# Mutating an antibody Fv against a ChrR-like cupin domain

The target was a ChrR-like cupin domain-containing protein from Actinomycetota.

Target sequence: MSRDDLGRVIVATAAEIDNVDWESEHPGVEHKVLWRSGDTTLGLMRIAAGAENPEHTHHAAHHHILMLSGECTLLGKRLGPGSYVYIPPSVPHSVTETSSEGCTFFYTYRPLEQEVDPFPLSSDHGRPI

Starting Fv, with heavy chain (HC) and light chain (LC) each numbered sequentially: VH: QVQLVQSGAEVKKPGASVKVSCRASGYLFTALFLHWVRQAPGQGLEWMGWSNPYDGKTNYTQKFQGRVTLTTDTSINTAYMELSRLRPDDTAVYYCARTGAGPGDRRALSPWGQGTLVTVSS VL: QSVLTQPPSASGSPGQSVTISCTGTSNDVGYGKYVSWYQHHPGKAPKLMIYEDSYRASGVPDRFSGSKSGNTASLTVSGLQAEDEADYYCNSYLSNGNQVFGGGTKLTVL

Computed backbone of the complex, before any changes:
């Protein structure tokens, strides 16, 4: 398998992800990035008990969320593990009323208008079949 | 804690090459670009290029094209900057820096390595 | 070859406010572009202070704020403290991961 093919495949075990540090972008809101291509980011987000995440309305972006642990309120709905949310671009949203254990979810963040992707997913040089 | 730890100071003669290492820890090394920035004495920060550990691709400023080589070794989570045909005006502190991990700071540089002083003199 | 224009120096007394400008073009600072600000104390690594024009990085005090109007971004440091004495750089993402820095502003706390 060529280096280019391996560069397209990502495998991170649960143990490897557990050993990655949580990074804070905003007080009470932490991330683990799993993948980024251009401006599109996929990762894990953790919200501390009593924290809110109002900052994610400043860009027109598609948000997909899959709850992994804990509970929170988003868009008027109480969400627990296994809950899925899609938030279209420009919809105001915040994560509130997090449970005493906080909450953790997988997220995607895909901005509506993007700069040129420095690693485009094409059939040319950078896309495996 | 996420860290970028760079190799120690180097003294080189004109015409030689230098290879500075940047060992990353605390995040998935293949997920984010690494950038190289230098600061010559009395000067500002100057961006040199980026490398993508995901696929090994690079991009350099025109100024350094043909003299700089950025590589990564994903087996030891380490990035390298090699600068060839050194001149006295390449004397600088060289930094590695990562893009931010969150959606908001994705185009910003954080964290930074501690810097590596490269001195080029006869 | 782009260089963002910053004043070479700025100063203020403890407790005052200082604003540092960063002027570019519609291709690097203007609408739809993103400006970051870095604090650099001699002998230390640069530190991200502001991203996306106006958002504070984690751990950055509220007295640091960023703004943008037209092709000029601004960093305001209010309630100046001695530890704020440093060099400050603006930075813009141009495209394809490429970056450009301003020339830097030496902030002196009098």
């Amino acid at each position: 398998m060529s280096r280019d093919d391996l560069g397209r495949v990502i495998v991170a075990t649960a143990a490897e992800i557990d050993n990655v540090d949580w990074e804070s972008e905003h007080p009470g809101v932490e991330h683990k990035v799993l993948w980024r291509s251009g401006d599109t980011t996929l990762g894990l987000m953790r919200i501390a008990a009593g924290a809110e995440n109002p900052e994610h309305t400043h860009h027109a972006a598609h948000h997909h969320i899959l709850m992994l642990s804990g509970e929170c309120t988003l868009l008027g709905k109480r969400l627990g593990p296994g809950s899925y949310v899609y938030i279209p671009p420009s919809v105001p949203h915040s994560v509130t009323e997090t449970s005493s254990e906080g909450c953790t979810f997988f997220y995607t963040y895909r901005p509506l208008e993007q700069e040129v992707d420095p690693f485009p997913l094409s059939s040319d040089h950078g896309r495996p079949i | 804690q996420v860290q970028l730890v760079q190799s120690g100071a180097e003294v080189k003669k004109p015409g030689a090459s230098v290879k500075v290492s940047c060992r990353a820890s605390g995040y998935l090394f293949t997920a984010l670009f690494l950038h190289w920035v230098r600061q010559a004495p009395g000067q500002g920060l100057e961006w040199m290029g980026w490398s993508n550990p995901y696929d090994g691709k690079t991009n350099y400023t025109q100024k350094f094209q043909g003299r700089v080589t950025l590589t990564t070794d994903t087996s030891i989570n380490t990035a390298y900057m090699e600068l060839s045909r050194l001149r006295p005006d390449d004397t600088a502190v060289y930094y590695c820096a990562r893009t931010g991990a969150g959606p908001g700071d994705r185009r910003a540089l954080s964290p930074w390595g501690q810097g590596t002083l490269v001195t080029v003199s006869s | 070859q782009s260089v963002l224009t910053q004043p070479p120096s700025a100063s203020g007394s403890p407790g005052q406010s200082v604003t540092i400008s960063c002027t570019g073009t519609s291709n690097d600072v203007g609408y739809g572009k993103y400006v970051s600000w870095y604090q650099h104390h001699p002998g230390k690594a640069p530190k991200l202070m502001i991203y996306e024009d106006s958002y504070r990085a984690s751990g950055v005090p509220d007295r640091f704020s960023g703004s943008k109007s037209g092709n000029t971004a601004s960093l305001t440091v209010s309630g100046l403290q001695a530890e704020d004495e440093a060099d400050y750089y603006c930075n813009s993402y141009l495209s394809n991961g490429n970056q450009v820095f301003g020339g830097g502003t030496k902030l002196t706390v009098l």

All structures and binding outcomes here were computed, and none was checked by experiment.

## 1. LC Tyr55Lys

LC Tyr55, in CDR-L2, had no stable contact with the target. Lysine here was predicted to destabilize the complex severely, and the starting Fv remained the working design.

The mutant could not be placed reliably on the target. The contacts did not explain this, since tyrosine had no evident interaction to lose.

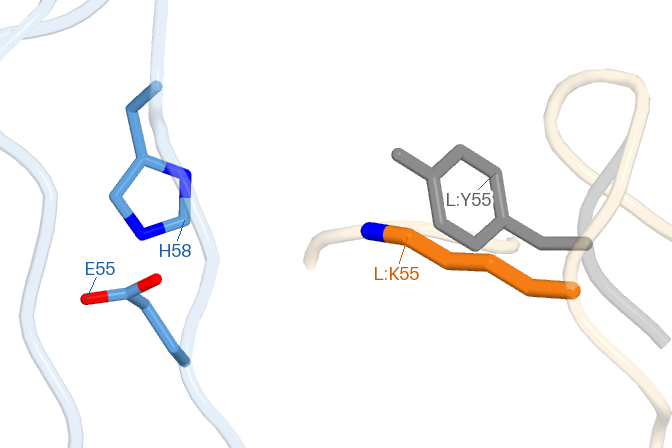
LC Tyr55Lys near target Glu55 and His58, with the old side chain gray, the new one orange and target residues blue. Dashes in these pictures mark polar contacts in a single prediction; only those that persist from model to model count as bonds in the text.

## 2. LC Tyr93Arg

In CDR-L3, LC Tyr93 also lacked a lasting target contact. With arginine, predicted affinity rose, and the mutant became the working design.

LC Arg93 formed salt bridges with target Asp39 and Glu115. Meanwhile, HC Arg107 lost its bridge to Asp39, and HC Pro103 lost contact with target His31. A long, positive side chain reaching both carboxylates apparently outweighed those losses.

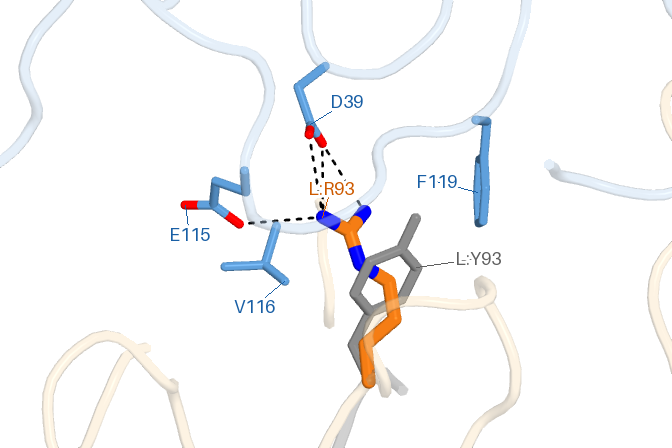
LC Tyr93Arg with target Asp39, Glu115, Val116 and Phe119.

## 3. LC Tyr34Phe

LC Tyr34, in CDR-L1, rested against target His59. Removing its hydroxyl left predicted binding essentially unchanged, and tyrosine was retained.

Phenylalanine made no persistent target contact, which suggested that this residue's interaction with His59 contributed little.

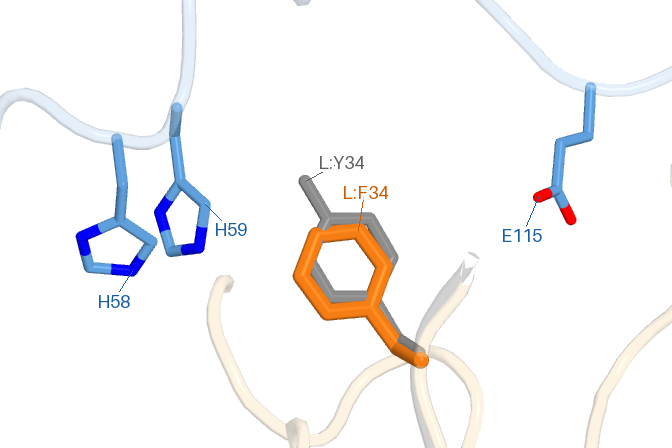
LC Tyr34Phe with target His58, His59 and Glu115.

## 4. LC Arg93Phe

LC Arg93 bridged target Asp39 and Glu115. The phenylalanine mutant ranked worse and was set aside.

The ring only grazed target Pro118. HC Arg107 regained its salt bridge to Asp39, but this apparently did not compensate. Like the original tyrosine, phenylalanine offered the acidic patch no positive charge.

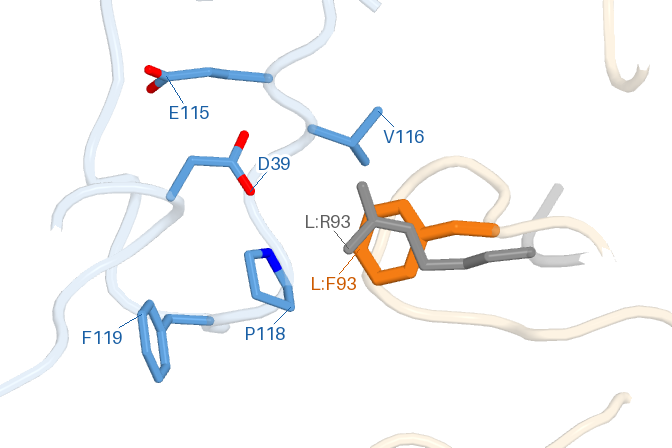
LC Arg93Phe with target Asp39, Glu115, Val116, Pro118 and Phe119.

## 5. HC Arg106Thr

HC Arg106, in CDR-H3, lay against target Asp39 and formed a salt bridge with it. Predicted affinity fell sharply with threonine, so arginine stayed.

No dependable binding arrangement emerged. Short, neutral threonine probably could replace neither the reach nor the charge of arginine.

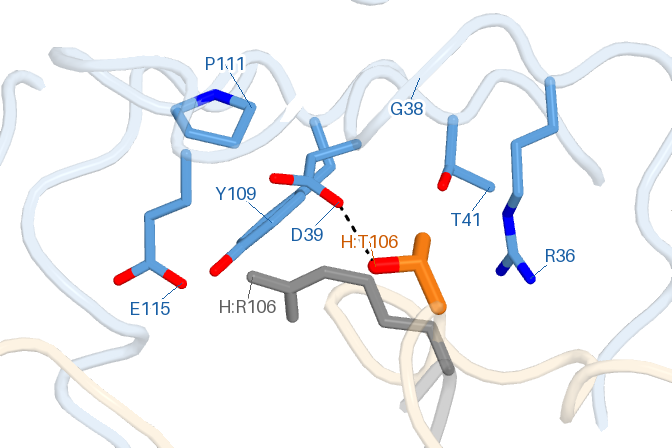
HC Arg106Thr amid target Arg36, Asp39, Tyr109 and Glu115.

## 6. HC Gly26Val

The backbone of HC Gly26, in CDR-H1, hydrogen-bonded to the backbone of target Asp21. Valine greatly reduced predicted binding and was not adopted.

The mutant's position on the target was uncertain. Glycine permits backbone angles that β-branched valine disfavors, so the mutation may have distorted the loop or crowded this close approach.

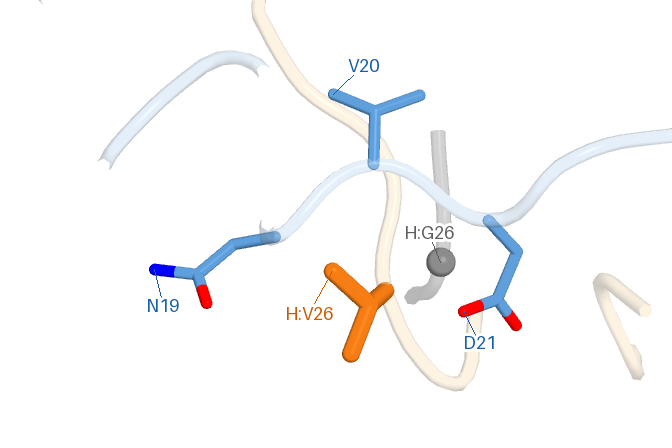
HC Gly26Val beside target Asn19, Val20 and Asp21.

## 7. HC Gly102Asp

HC Gly102, in CDR-H3, used its backbone to hydrogen-bond with target Arg36. The aspartate mutant ranked far worse, leaving the working design as it was.

Modelling gave no trustworthy complex. Although aspartate can pair with arginine, any side chain here might have disturbed the loop, and nearby target Glu25 could have repelled the added charge.

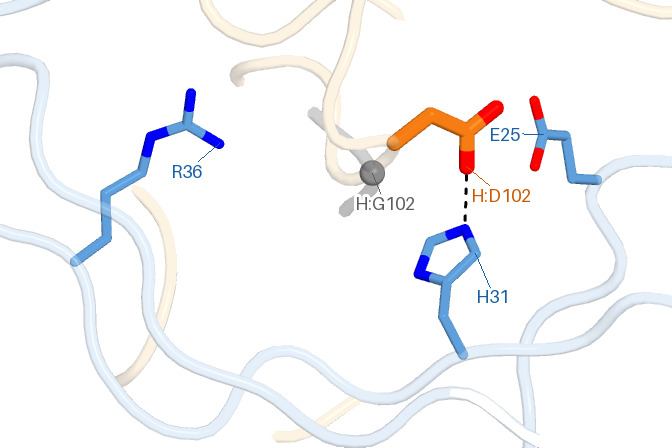
HC Gly102Asp with target Glu25, His31 and Arg36.

## 8. HC Gly104Lys

Further along CDR-H3, HC Gly104 made a backbone hydrogen bond to target Glu25. Lysine improved predicted binding and joined LC Arg93 in the working design.

In place of the Glu25 bond, HC Lys104 formed a salt bridge with target Glu55 and leaned against target His59. Elsewhere, HC Lys57 gained contact with target Pro120, and LC Arg93 with target Val116. This position evidently had room for a side chain, and reaching another carboxylate likely drove the gain.

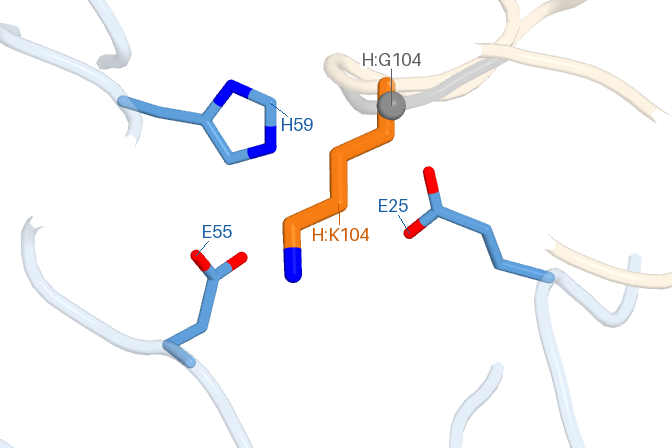
HC Gly104Lys with target Glu25, Glu55 and His59.

## 9. HC Arg106Asn

HC Arg106 still held its salt bridge to target Asp39. Changing it to asparagine caused a large decrease in predicted affinity, and the mutation was dropped.

Asparagine hydrogen-bonded to Asp39 and touched target Arg36. HC Lys104 gained contact with target His56, and LC Tyr34 with target His58. However, HC Tyr54 lost its backbone hydrogen bond to target Arg8, and LC Arg93 parted from target Val116. A neutral hydrogen bond seemed a poor substitute for the charge pair.

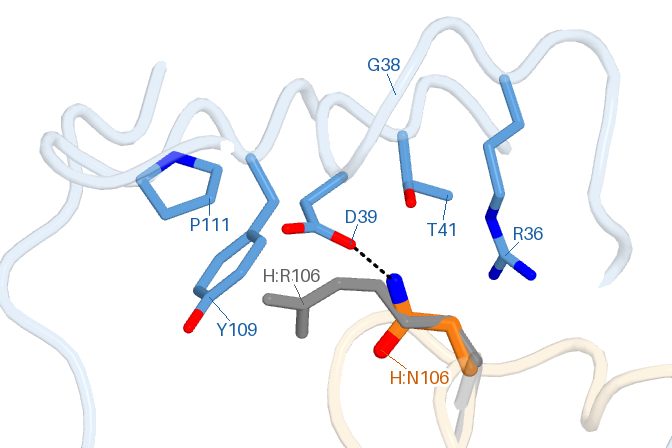
HC Arg106Asn amid target Arg36, Asp39, Thr41 and Tyr109.

## 10. HC Leu32Phe

HC Leu32, in CDR-H1, nestled against Val33 and Arg36 on a target strand. Phenylalanine was predicted to destabilize the complex strongly, so leucine was kept.

The ring touched Val33 but not Arg36, and the Fv shifted on the target. HC Ala31 and Ala101 both lost Val33, while HC Lys57 lost target Pro120. The rigid ring was probably too bulky for the space.

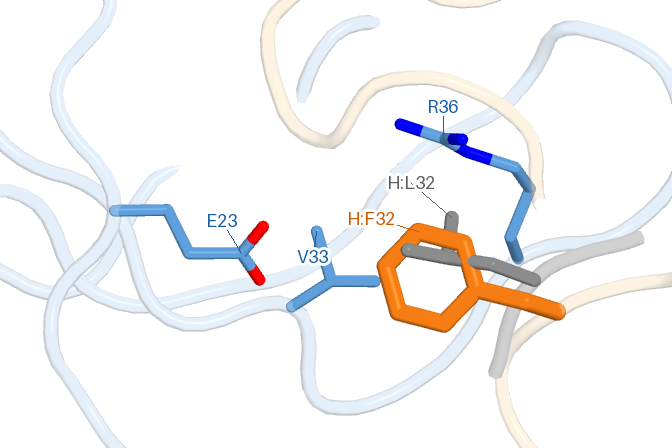
HC Leu32Phe with target Glu23, Val33 and Arg36.

## 11. HC Gly100Asp

HC Gly100, in CDR-H3, also hydrogen-bonded to target Arg36 through its backbone. With aspartate, predicted affinity dropped steeply, and glycine remained.

No binding mode could be assigned with confidence. With no target residue close to the new side chain, a disturbed loop conformation seemed likelier than a direct clash.

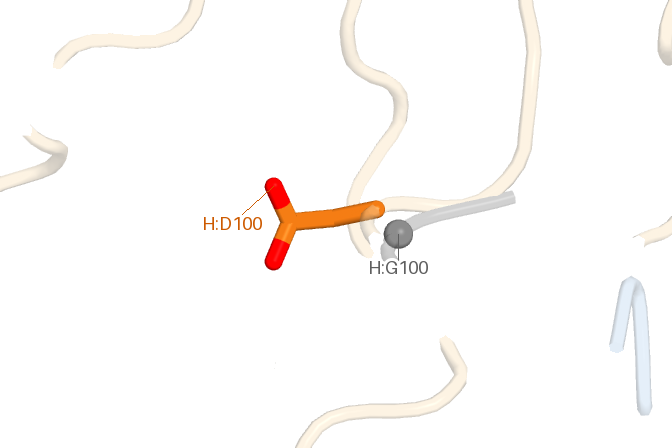
HC Gly100Asp, with no target residue near enough to be drawn.

## 12. HC Leu32Ile

HC Leu32, in contact with target Val33 and Arg36, was exchanged for its isomer. The mutant ranked worse and was not carried forward.

Isoleucine kept only Val33. HC Thr99 gained a hydrogen bond to Arg36, HC Pro103 regained target His31, and HC Ala101 traded Val33 for target Glu23. The HC Tyr54 backbone bond to target Arg8 and the HC Lys57 contact with target Pro120 disappeared. Both replacements for leucine had lost Arg36, suggesting that shape mattered beyond hydrophobicity.

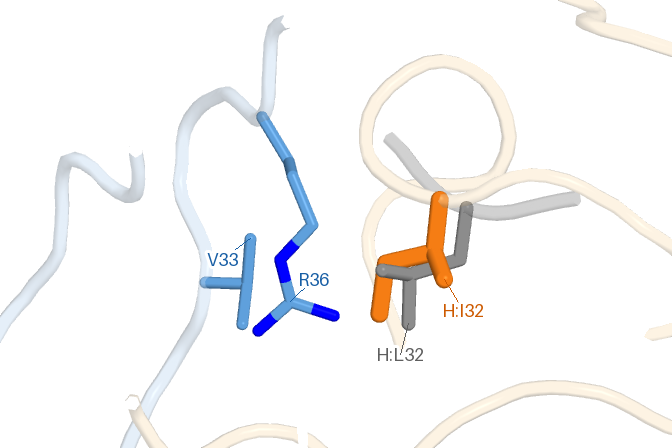
HC Leu32Ile with target Val33 and Arg36.

## 13. LC Arg93Phe with HC Lys104 present

LC Arg93 now touched target Val116 as well as bridging target Asp39 and Glu115. In this background, phenylalanine greatly reduced predicted binding, and arginine was retained.

The ring found no steady partner, and the Fv moved. HC Arg107 again recovered Asp39, but HC Tyr54 lost its backbone bond to target Arg8, and HC Lys57 lost target Pro120. The penalty exceeded that in mutant 4, perhaps because the contacts gained with HC Lys104 partly depended on LC Arg93.

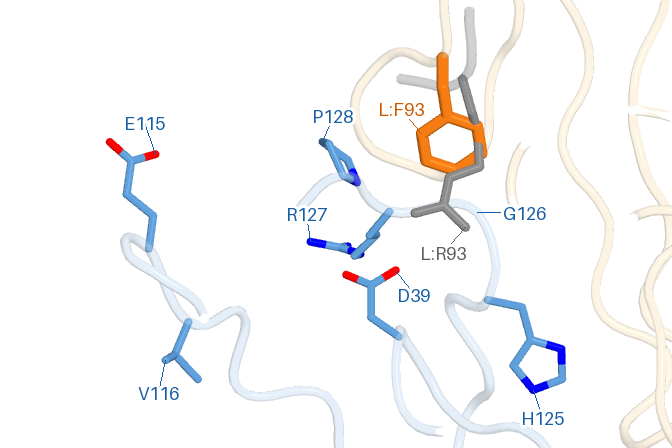
LC Arg93Phe with target Asp39, Glu115, Val116 and the His125 to Pro128 segment.

## 14. HC Arg106Trp

HC Arg106, the salt-bridge partner of target Asp39, was replaced with tryptophan. Predicted affinity fell a long way, and the working design stood.

The model found no convincing placement for this Fv. Small, polar and bulky neutral replacements had all fared badly, pointing to a need for arginine's charge and flexible reach.

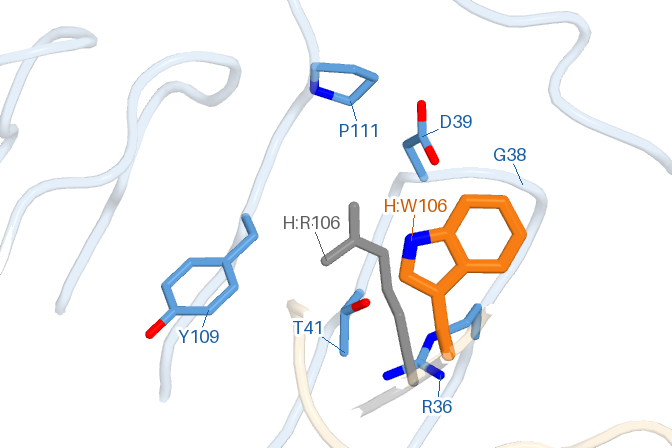
HC Arg106Trp amid target Arg36, Asp39, Tyr109 and Pro111.

## The final design and what the target wants

The best design carried HC Gly104Lys + LC Tyr93Arg. It ranked far better than the starting Fv, with moderate confidence in its predicted interface.

Final sequence: VH: QVQLVQSGAEVKKPGASVKVSCRASGYLFTALFLHWVRQAPGQGLEWMGWSNPYDGKTNYTQKFQGRVTLTTDTSINTAYMELSRLRPDDTAVYYCARTGAGPKDRRALSPWGQGTLVTVSS VL: QSVLTQPPSASGSPGQSVTISCTGTSNDVGYGKYVSWYQHHPGKAPKLMIYEDSYRASGVPDRFSGSKSGNTASLTVSGLQAEDEADYYCNSRLSNGNQVFGGGTKLTVL

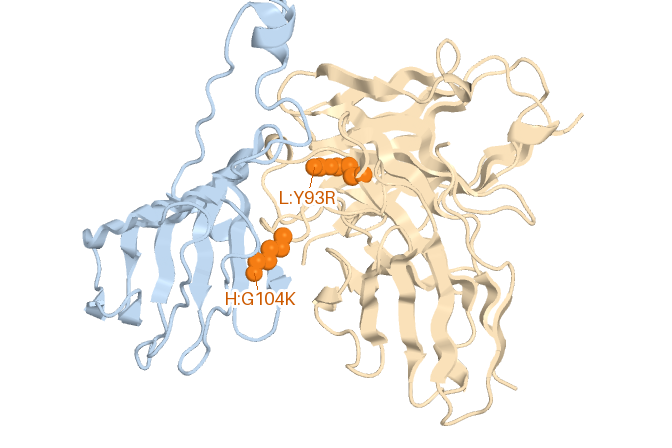
The whole final complex, with the target pale blue, the binder pale orange and side chains that differ from the start as orange spheres.

The predictions favored long, positive side chains facing the target's acidic residues: HC Arg106 at Asp39, LC Arg93 at Asp39 and Glu115, and HC Lys104 at Glu55. HC Arg98 and Arg107 also paired with target Glu23 and Glu115, respectively, but were not tested. Beside target Val33 and Arg36, leucine was preferred at HC position 32. Glycine was favored at HC position 26, against target Asp21, and at HC positions 100 and 102, whose backbones held target Arg36.

The predictions argued against neutral replacements for HC Arg106 or LC Arg93, a ring or β-branch at HC position 32, and valine or aspartate at the glycines where each was tried. The LC Tyr34 hydroxyl appeared dispensable, whereas lysine at LC position 55 was strongly disfavored even though the original tyrosine made no steady target contact.